The target is a bacterial cyclopropane-fatty-acyl-phospholipid synthase.

Target sequence: MDKERVVERLSWILNSPVSSPRYATKEFREEQFRFFENYVHFLQDNGFTTTEILKTDEQATEESQIKVGDLTPEGLKFYAFGVRKWREKYDRAKDKIKAINDFAFIEKKLKQFREQETK

Starting minibinder sequence: EYEKVIETFKKIIDIAEKSGVKGVEKIKKKLKKLEENPDHDAVVEFEYTLADELKKDKEILRKFMRELEKEDPKLYEELKKFGFFELLQ

The predicted pose of the binder on its target:
């Protein structure tokens, strides 16, 4: 797998071609920046990254991205298993701010993921 | 305000039918709900329903991608840049 392949870039989400009017709002944009920061730091804190995608006090920008090479092999699997499910929960949530800060959800996904990996 | 996304979704449904996507009736129901009560939540439900049906069969997904590229190459390229198809494979 090409380590330079982009798994996610924030500009992709912020400029979605199948947008509803909500995608153009300042609220939606801020939610994406804060959400990205939250799940990237979760990945880094749990040993799923090979690089420092975001420094501790660094804010995400439209150019912020995750490449295949930024994740361990296990991290790439957990990104699909847990992070994408967290995004789905957020997309369907009525309280968006609560959803992007719902670390209990992603911790549960991490526990499930580790149970699968140990057979 | 939602007219553009509804027209795009109608095109997507036509292409899904041509491509043999099996859950097209589920996708059509989500579009009908969006048309009756336009809001962001209805858009999200359509998108996830579409994605769920497309990822069930890689051969059908490839056919959908070919038909979309033929019918609307601009939309195809935008969805490709968005990473939509990579998430389904």
């Amino acid at each position: 797998m090409d380590k330079e392949r982009v798994v996610e870039r924030l500009s992709w989400i912020l400029n979605s071609p199948v947008s509803s009017p909500r995608y153009a709002t300042k609220e939606f944009r801020e939610e994406q920046f804060r959400f990205f920061e939250n799940y990237v730091h979760f990945l880094q804190d749990n040993g799923f990254t090979t690089t420092e995608i975001l420094k501790t006090d660094e804010q995400a920008t439209e150019e912020s991205q995750i490449k295949v090479g930024d994740l361990t092999p296990e991290g790439l699997k957990f990104y699909a298993f847990g992070v994408r499910k967290w995004r789905e929960k957020y997309d369907r949530a009525k309280d968006k701010i609560k959803a992007i800060n719902d670390f209990a959800f992603i911790e549960k996904k991490l526990k499930q993921f580790r149970e699968q990996e140990t057979k | 305000e939602y007219e553009k996304v509804i027209e795009t979704f109608k095109k997507i449904i036509d292409i899904a039918e041509k491509s043999g996507v099996k859950g097209v009736e589920k996708i059509k129901k989500k579009l009908k709900k969006l048309e009756e009560n336009p809001d962001h939540d209805a858009v999200v439900e359509f998108e996830y329903t579409l994605a769920d049906e497309l990822k069930k069969d890689k051969e059908i997904l490839r056919k959908f991608m070919r038909e979309l590229e033929k019918e609307d190459p601009k939309l195809y390229e935008e969805l490709k840049k968005f990473g939509f198809f990579e998430l389904l494979q």

Every structure and binding outcome here is a computed prediction, and none comes from measurement.

## Step 1: Positions 4 and 78

Changing binder lysine 4 to glutamate and glutamate 78 to isoleucine gives no predicted shift in binding. Position 4 makes no lasting contact either way, and Ile78 rests against target Pro17 as glutamate does. The starting design remains the current lead.

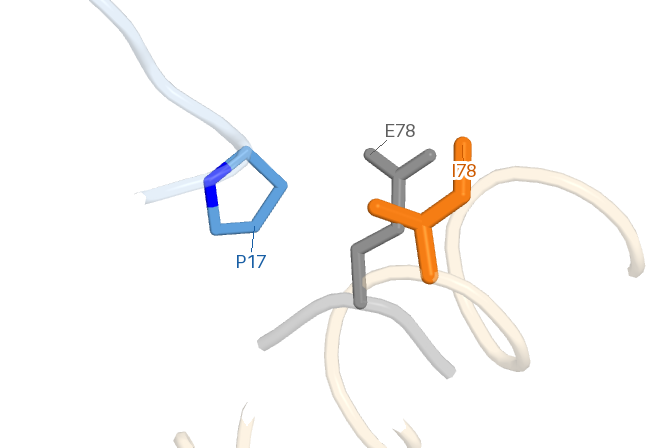
Binder glutamate 78 to isoleucine beside target Pro17, with the old side chain gray, the new one orange and target residues blue. Here and below, any dashes link polar atoms that lie close in one sampled model; the text goes by what most predictions agree on, which may be fewer bonds.

## Step 2: Positions 1 and 79

Changing glutamate 1 to serine and leucine 79 to serine leaves the modelled complex about as stable. The shorter Ser1 only grazes target Pro21, Ser79 loses target Pro17, and binder Glu47 drops its hydrogen bond to target Tyr23. These contacts appear dispensable, and neither change is kept.

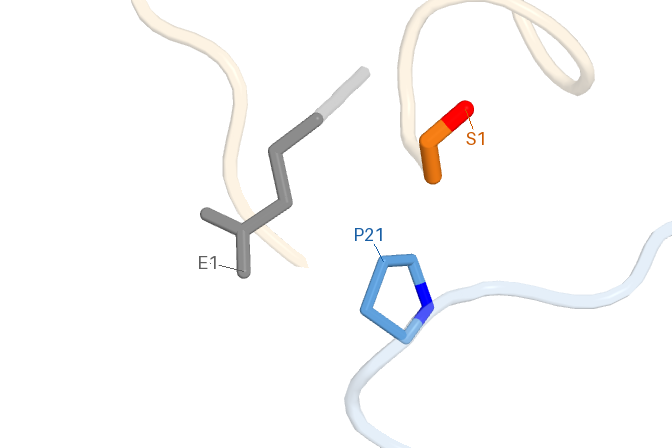
Binder glutamate 1 to serine near target Pro21.

## Step 3: Positions 47 and 86

Relative to the current lead, glutamate 47 to leucine with glutamate 86 to alanine is predicted to favor complex formation. Position 47, in the binder's third helix, trades its hydrogen bond to target Tyr23 for nonpolar contact with target Val18. Ala86 gives up a salt bridge to target Arg5, while binder Phe82 moves from target Pro17 to Val18. Better burial of that loop valine may help, though neither change is isolated. Both are carried forward.

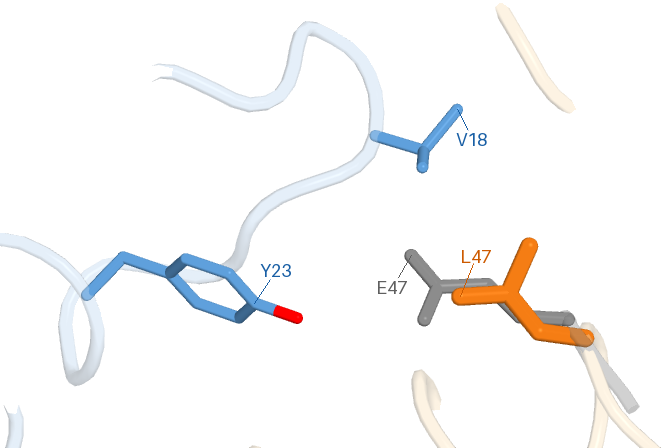
Binder glutamate 47 to leucine with target Val18 and Tyr23.

## Step 4: Positions 47 and 60

With leucine 47 to glutamate and isoleucine 60 to leucine, the binder is expected to grip the target about as well. Glu47 regains target Tyr23, position 60 stays off the interface, and the binder shifts, pulling its Leu79 and Phe82 from target Val18. This near reversal casts doubt on Leu47 as the sole source of the previous gain. The current lead stays.

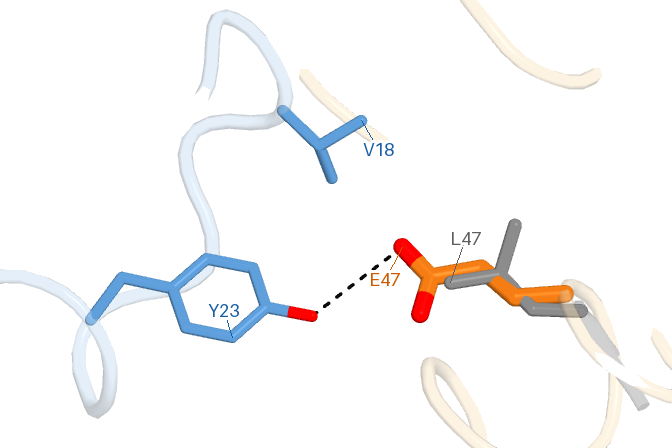
Binder leucine 47 to glutamate with target Val18 and Tyr23.

## Step 5: Positions 79 and 83

The variant with leucine 79 to glutamate and glycine 83 to threonine shows essentially unchanged predicted binding. Glu79 only brushes target Val18, which binder Phe82 also leaves, and Thr83 loses glycine's faint contact with target Arg84. Position 79 again seems to tolerate a polar side chain. Neither change is kept.

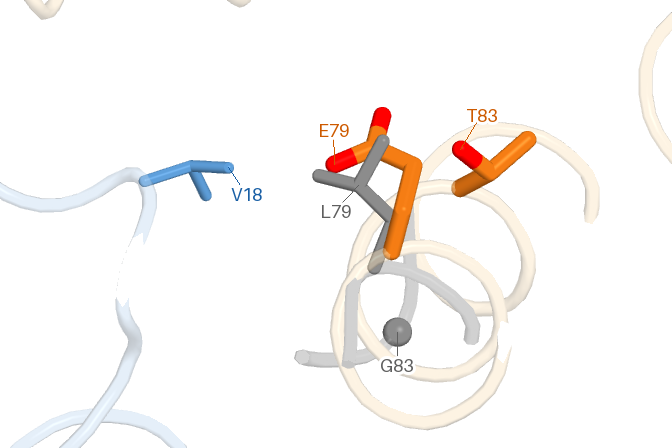
Binder leucine 79 to glutamate and glycine 83 to threonine, with target Val18.

## Step 6: Positions 2 and 79

Predicted affinity after tyrosine 2 to leucine and leucine 79 to valine stands below that of the current lead. Binder Tyr2, in the first helix, lies against target Ser20 and Pro21; leucine holds neither, and Val79 loses target Val18. Since position 79 tolerates other replacements, the likelier cost is the aromatic ring, a good partner for proline. The pair is dropped.

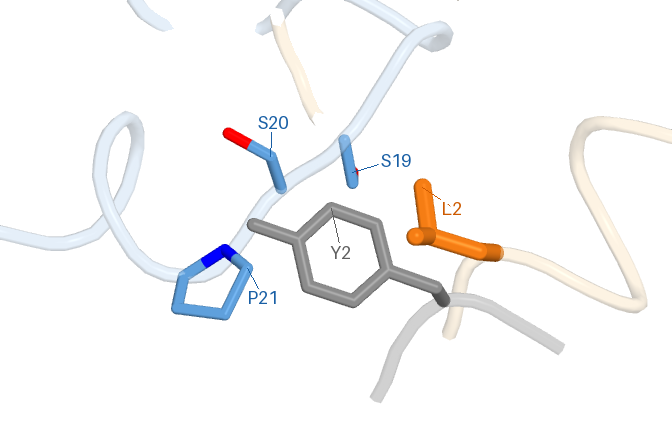
Binder tyrosine 2 to leucine near target Ser19, Ser20 and Pro21.

## Step 7: Positions 1 and 48

Changing glutamate 1 to lysine and tyrosine 48 to phenylalanine brings a steep decline in predicted binding, with no reliable placement of the binder. In the current lead, Glu1 touches target Pro21, while Tyr48 lies along target Glu88, Asp91 and Arg92 and hydrogen bonds to Asp91. Phenylalanine lacks the hydroxyl suited to this charged helix, although Lys1 may share the blame. Neither change is kept.

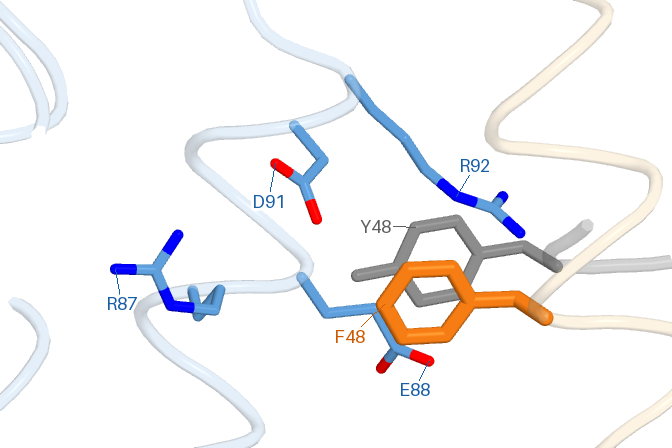
Binder tyrosine 48 to phenylalanine with target Arg87, Glu88, Asp91 and Arg92.

## Step 8: Positions 48 and 87

Changing tyrosine 48 to asparagine and leucine 87 to tyrosine strongly destabilizes the modelled complex, leaving its geometry uncertain. Asparagine can hydrogen bond but lacks the reach and flat surface that tyrosine offers target Glu88, Asp91 and Arg92. Binder Leu87 only skims target Arg84, though added bulk there could also hurt. Both changes are discarded.

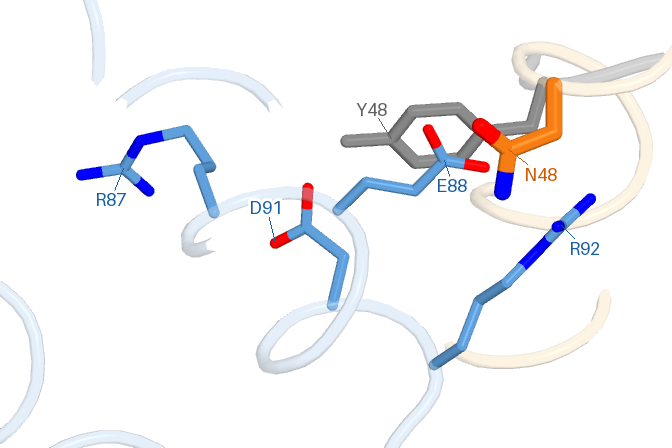
Binder tyrosine 48 to asparagine, overlaid on the earlier design's pose, with target Arg87, Glu88, Asp91 and Arg92.

## Step 9: Positions 2 and 81

Against the current lead, tyrosine 2 to methionine with lysine 81 to phenylalanine is predicted to disfavor complex formation. The changes remove the ring beside target Ser20 and Pro21 and the flexible, charged side chain against target Trp12. With no trustworthy arrangement to inspect, either could be responsible, and neither is kept.

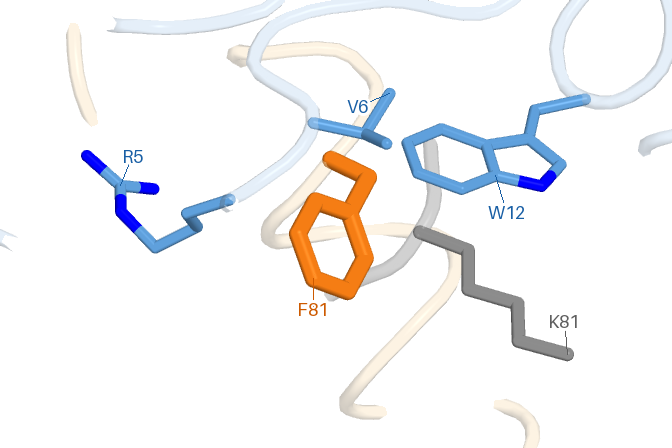
Binder lysine 81 to phenylalanine near target Arg5, Val6 and Trp12.

## Step 10: Positions 43 and 78

With valine 43 to leucine and glutamate 78 to threonine, the binder is expected to grip much worse, and it has no dependable docked position. Binder Val43 sits against target Ser20, where a longer side chain may crowd the loop. Position 78, beside target Pro17, accepts isoleucine in step 1, which points tentatively to Leu43. The current lead stays.

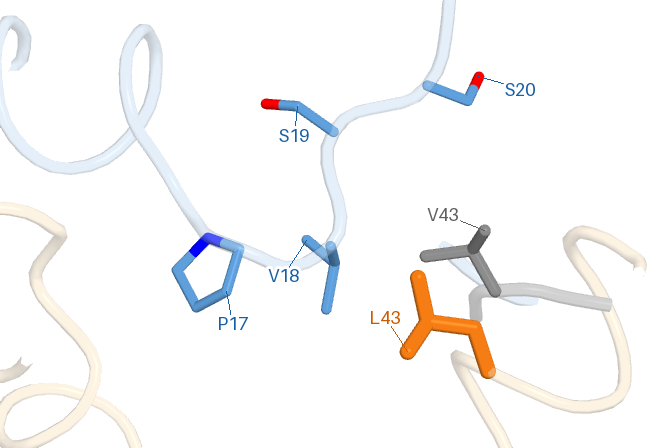
Binder valine 43 to leucine with target Pro17, Val18, Ser19 and Ser20.

## Step 11: Positions 2 and 44

The variant with tyrosine 2 to asparagine and valine 44 to tyrosine shows far poorer predicted binding and cannot be placed with confidence. Asparagine offers little surface to target Ser20 and Pro21, and tyrosine may be too large where binder Val44 meets target Asp91. Both changes are dropped.

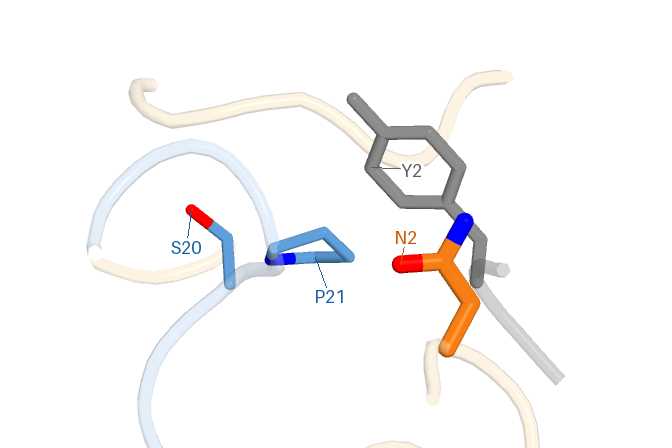
Binder tyrosine 2 to asparagine near target Ser20 and Pro21.

## Step 12: Positions 9 and 81

After phenylalanine 9 to histidine and lysine 81 to leucine, computed affinity falls below that of the current lead. The more polar His9 loses target Val18, as does binder Val5, while Leu81 still touches target Trp12. Thinner nonpolar cover over Val18 is a plausible cause, but so is the loss of lysine's charge. Neither change is kept.

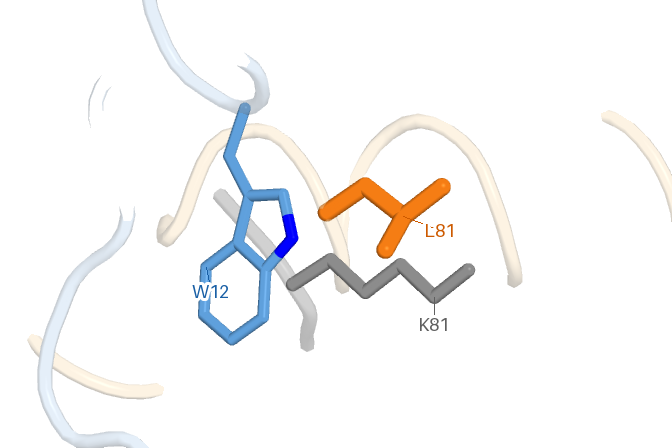
Binder lysine 81 to leucine beside target Trp12.

## Step 13: Positions 2 and 82

Changing tyrosine 2 to leucine and phenylalanine 82 to lysine produces a large predicted drop in binding and no credible docking. Besides removing the ring at target Pro21, the pair puts a charge where binder Phe82 contacts target Ile13, Ser16 and Val18. The drop exceeds that in step 6, which also carries Leu2, suggesting that lysine suits this largely nonpolar patch poorly. The pair is discarded.

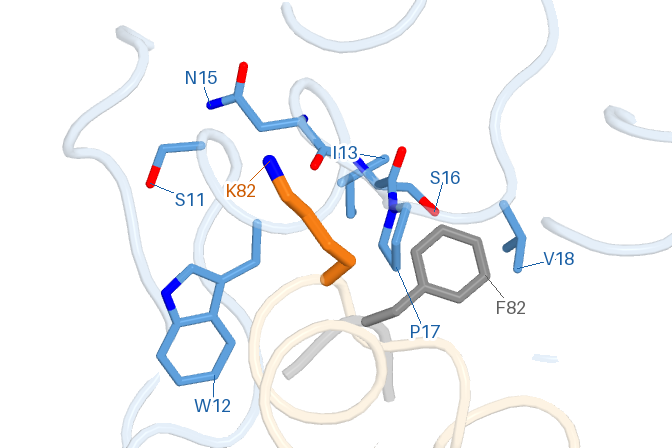
Binder phenylalanine 82 to lysine, overlaid on the earlier design's pose, near target Trp12, Ile13, Ser16, Pro17 and Val18.

## Step 14: Positions 1 and 55

Changing glutamate 1 to isoleucine and lysine 55 to glutamate destabilizes the predicted complex. Ile1 keeps contact with target Pro21. Position 55, previously unengaged, forms a salt bridge to target Arg84, as does binder Asp52. However, the binder shifts, separating its Val5, Val43 and Tyr48 from target Val18, Ser20 and Arg92, respectively. The new charge pairs apparently fail to repay that loss, and the current lead stays.

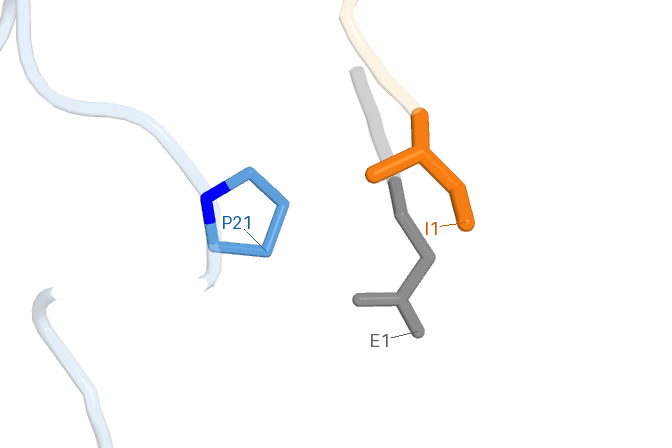
Binder glutamate 1 to isoleucine beside target Pro21.

## Step 15: Positions 45 and 82

Compared with the current lead, glutamate 45 to arginine with phenylalanine 82 to tryptophan is computed to disfavor complex formation. Arg45 loses the salt bridge to target Arg92, which now shares its charge. Trp82 hydrogen bonds to target Ser16 and touches Pro17, but gives up target Ile13 and Val18. Either loss could explain the decline, and neither change is kept.

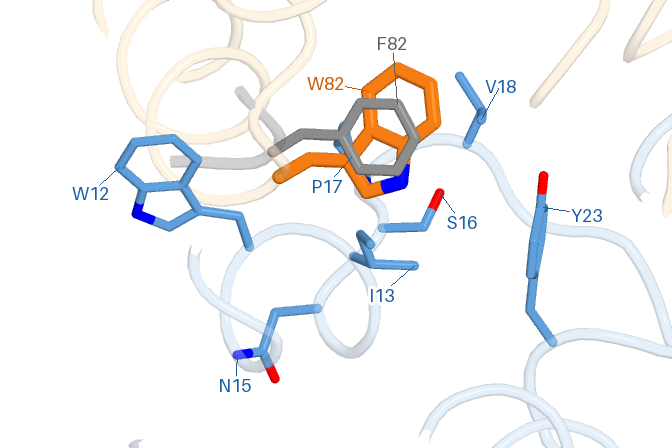
Binder phenylalanine 82 to tryptophan, with the old binder overlaid on the variant's pose, near target Ile13, Ser16, Pro17 and Val18.

## Step 16: Positions 78 and 83

With glutamate 78 to proline and glycine 83 to alanine, the binder is predicted to grip the target far better. Pro78 still meets target Pro17, and Ala83 loses glycine's faint touch on target Arg84, so direct contacts explain little. The binder repositions: its Leu79 leaves target Val18, its Phe82 leaves target Ile13 and Ser16, and its Phe84 gains target Met1, Arg5 and Val7. Both changes restrict backbone freedom and may reshape the fifth helix, though their effects cannot be separated. Both are kept.

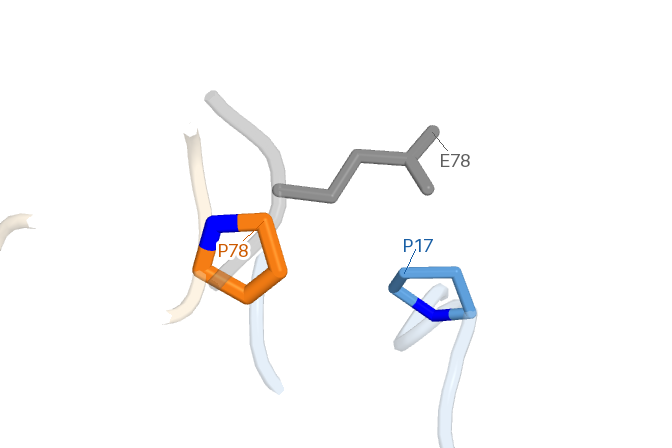
Binder glutamate 78 to proline beside target Pro17, with the old binder overlaid on the variant's pose.

## What the target wants

The best design combines Leu47, Pro78, Ala83 and Ala86, and is predicted to bind far better than the start, with a confidently modelled interface.

Final sequence: EYEKVIETFKKIIDIAEKSGVKGVEKIKKKLKKLEENPDHDAVVEFLYTLADELKKDKEILRKFMRELEKEDPKLYEPLKKFAFFALLQ

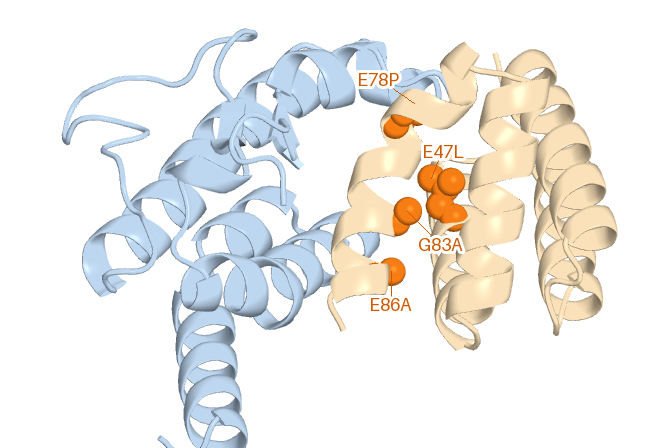
The final complex, with the target pale blue, the binder pale orange and side chains that differ from the start as orange spheres.

The predictions favor nonpolar cover for target Val18, supplied by binder Val5, Phe9 and Leu47, and an aromatic Tyr2 against target Ser20 and Pro21. Binder His40 hydrogen bonds to target Ser20, beside a compact Val43. Along the target's charged helix, they favor binder Tyr48 and a small Val44 at Asp91, with an acidic Glu45 opposite Arg92.

In the final model, binder Phe84 and Phe85 cover a largely hydrophobic target patch around Val7 and Leu76, an arrangement that accompanies Pro78 and Ala83. Binder Lys81 lies against target Trp12 and forms a salt bridge with target Glu8.

Although all evidence comes from paired changes, the predictions argue against replacing binder Tyr2 or Tyr48, enlarging positions 43 or 44, placing positive charge at 45 or 82, or adding salt bridges at the expense of existing packing.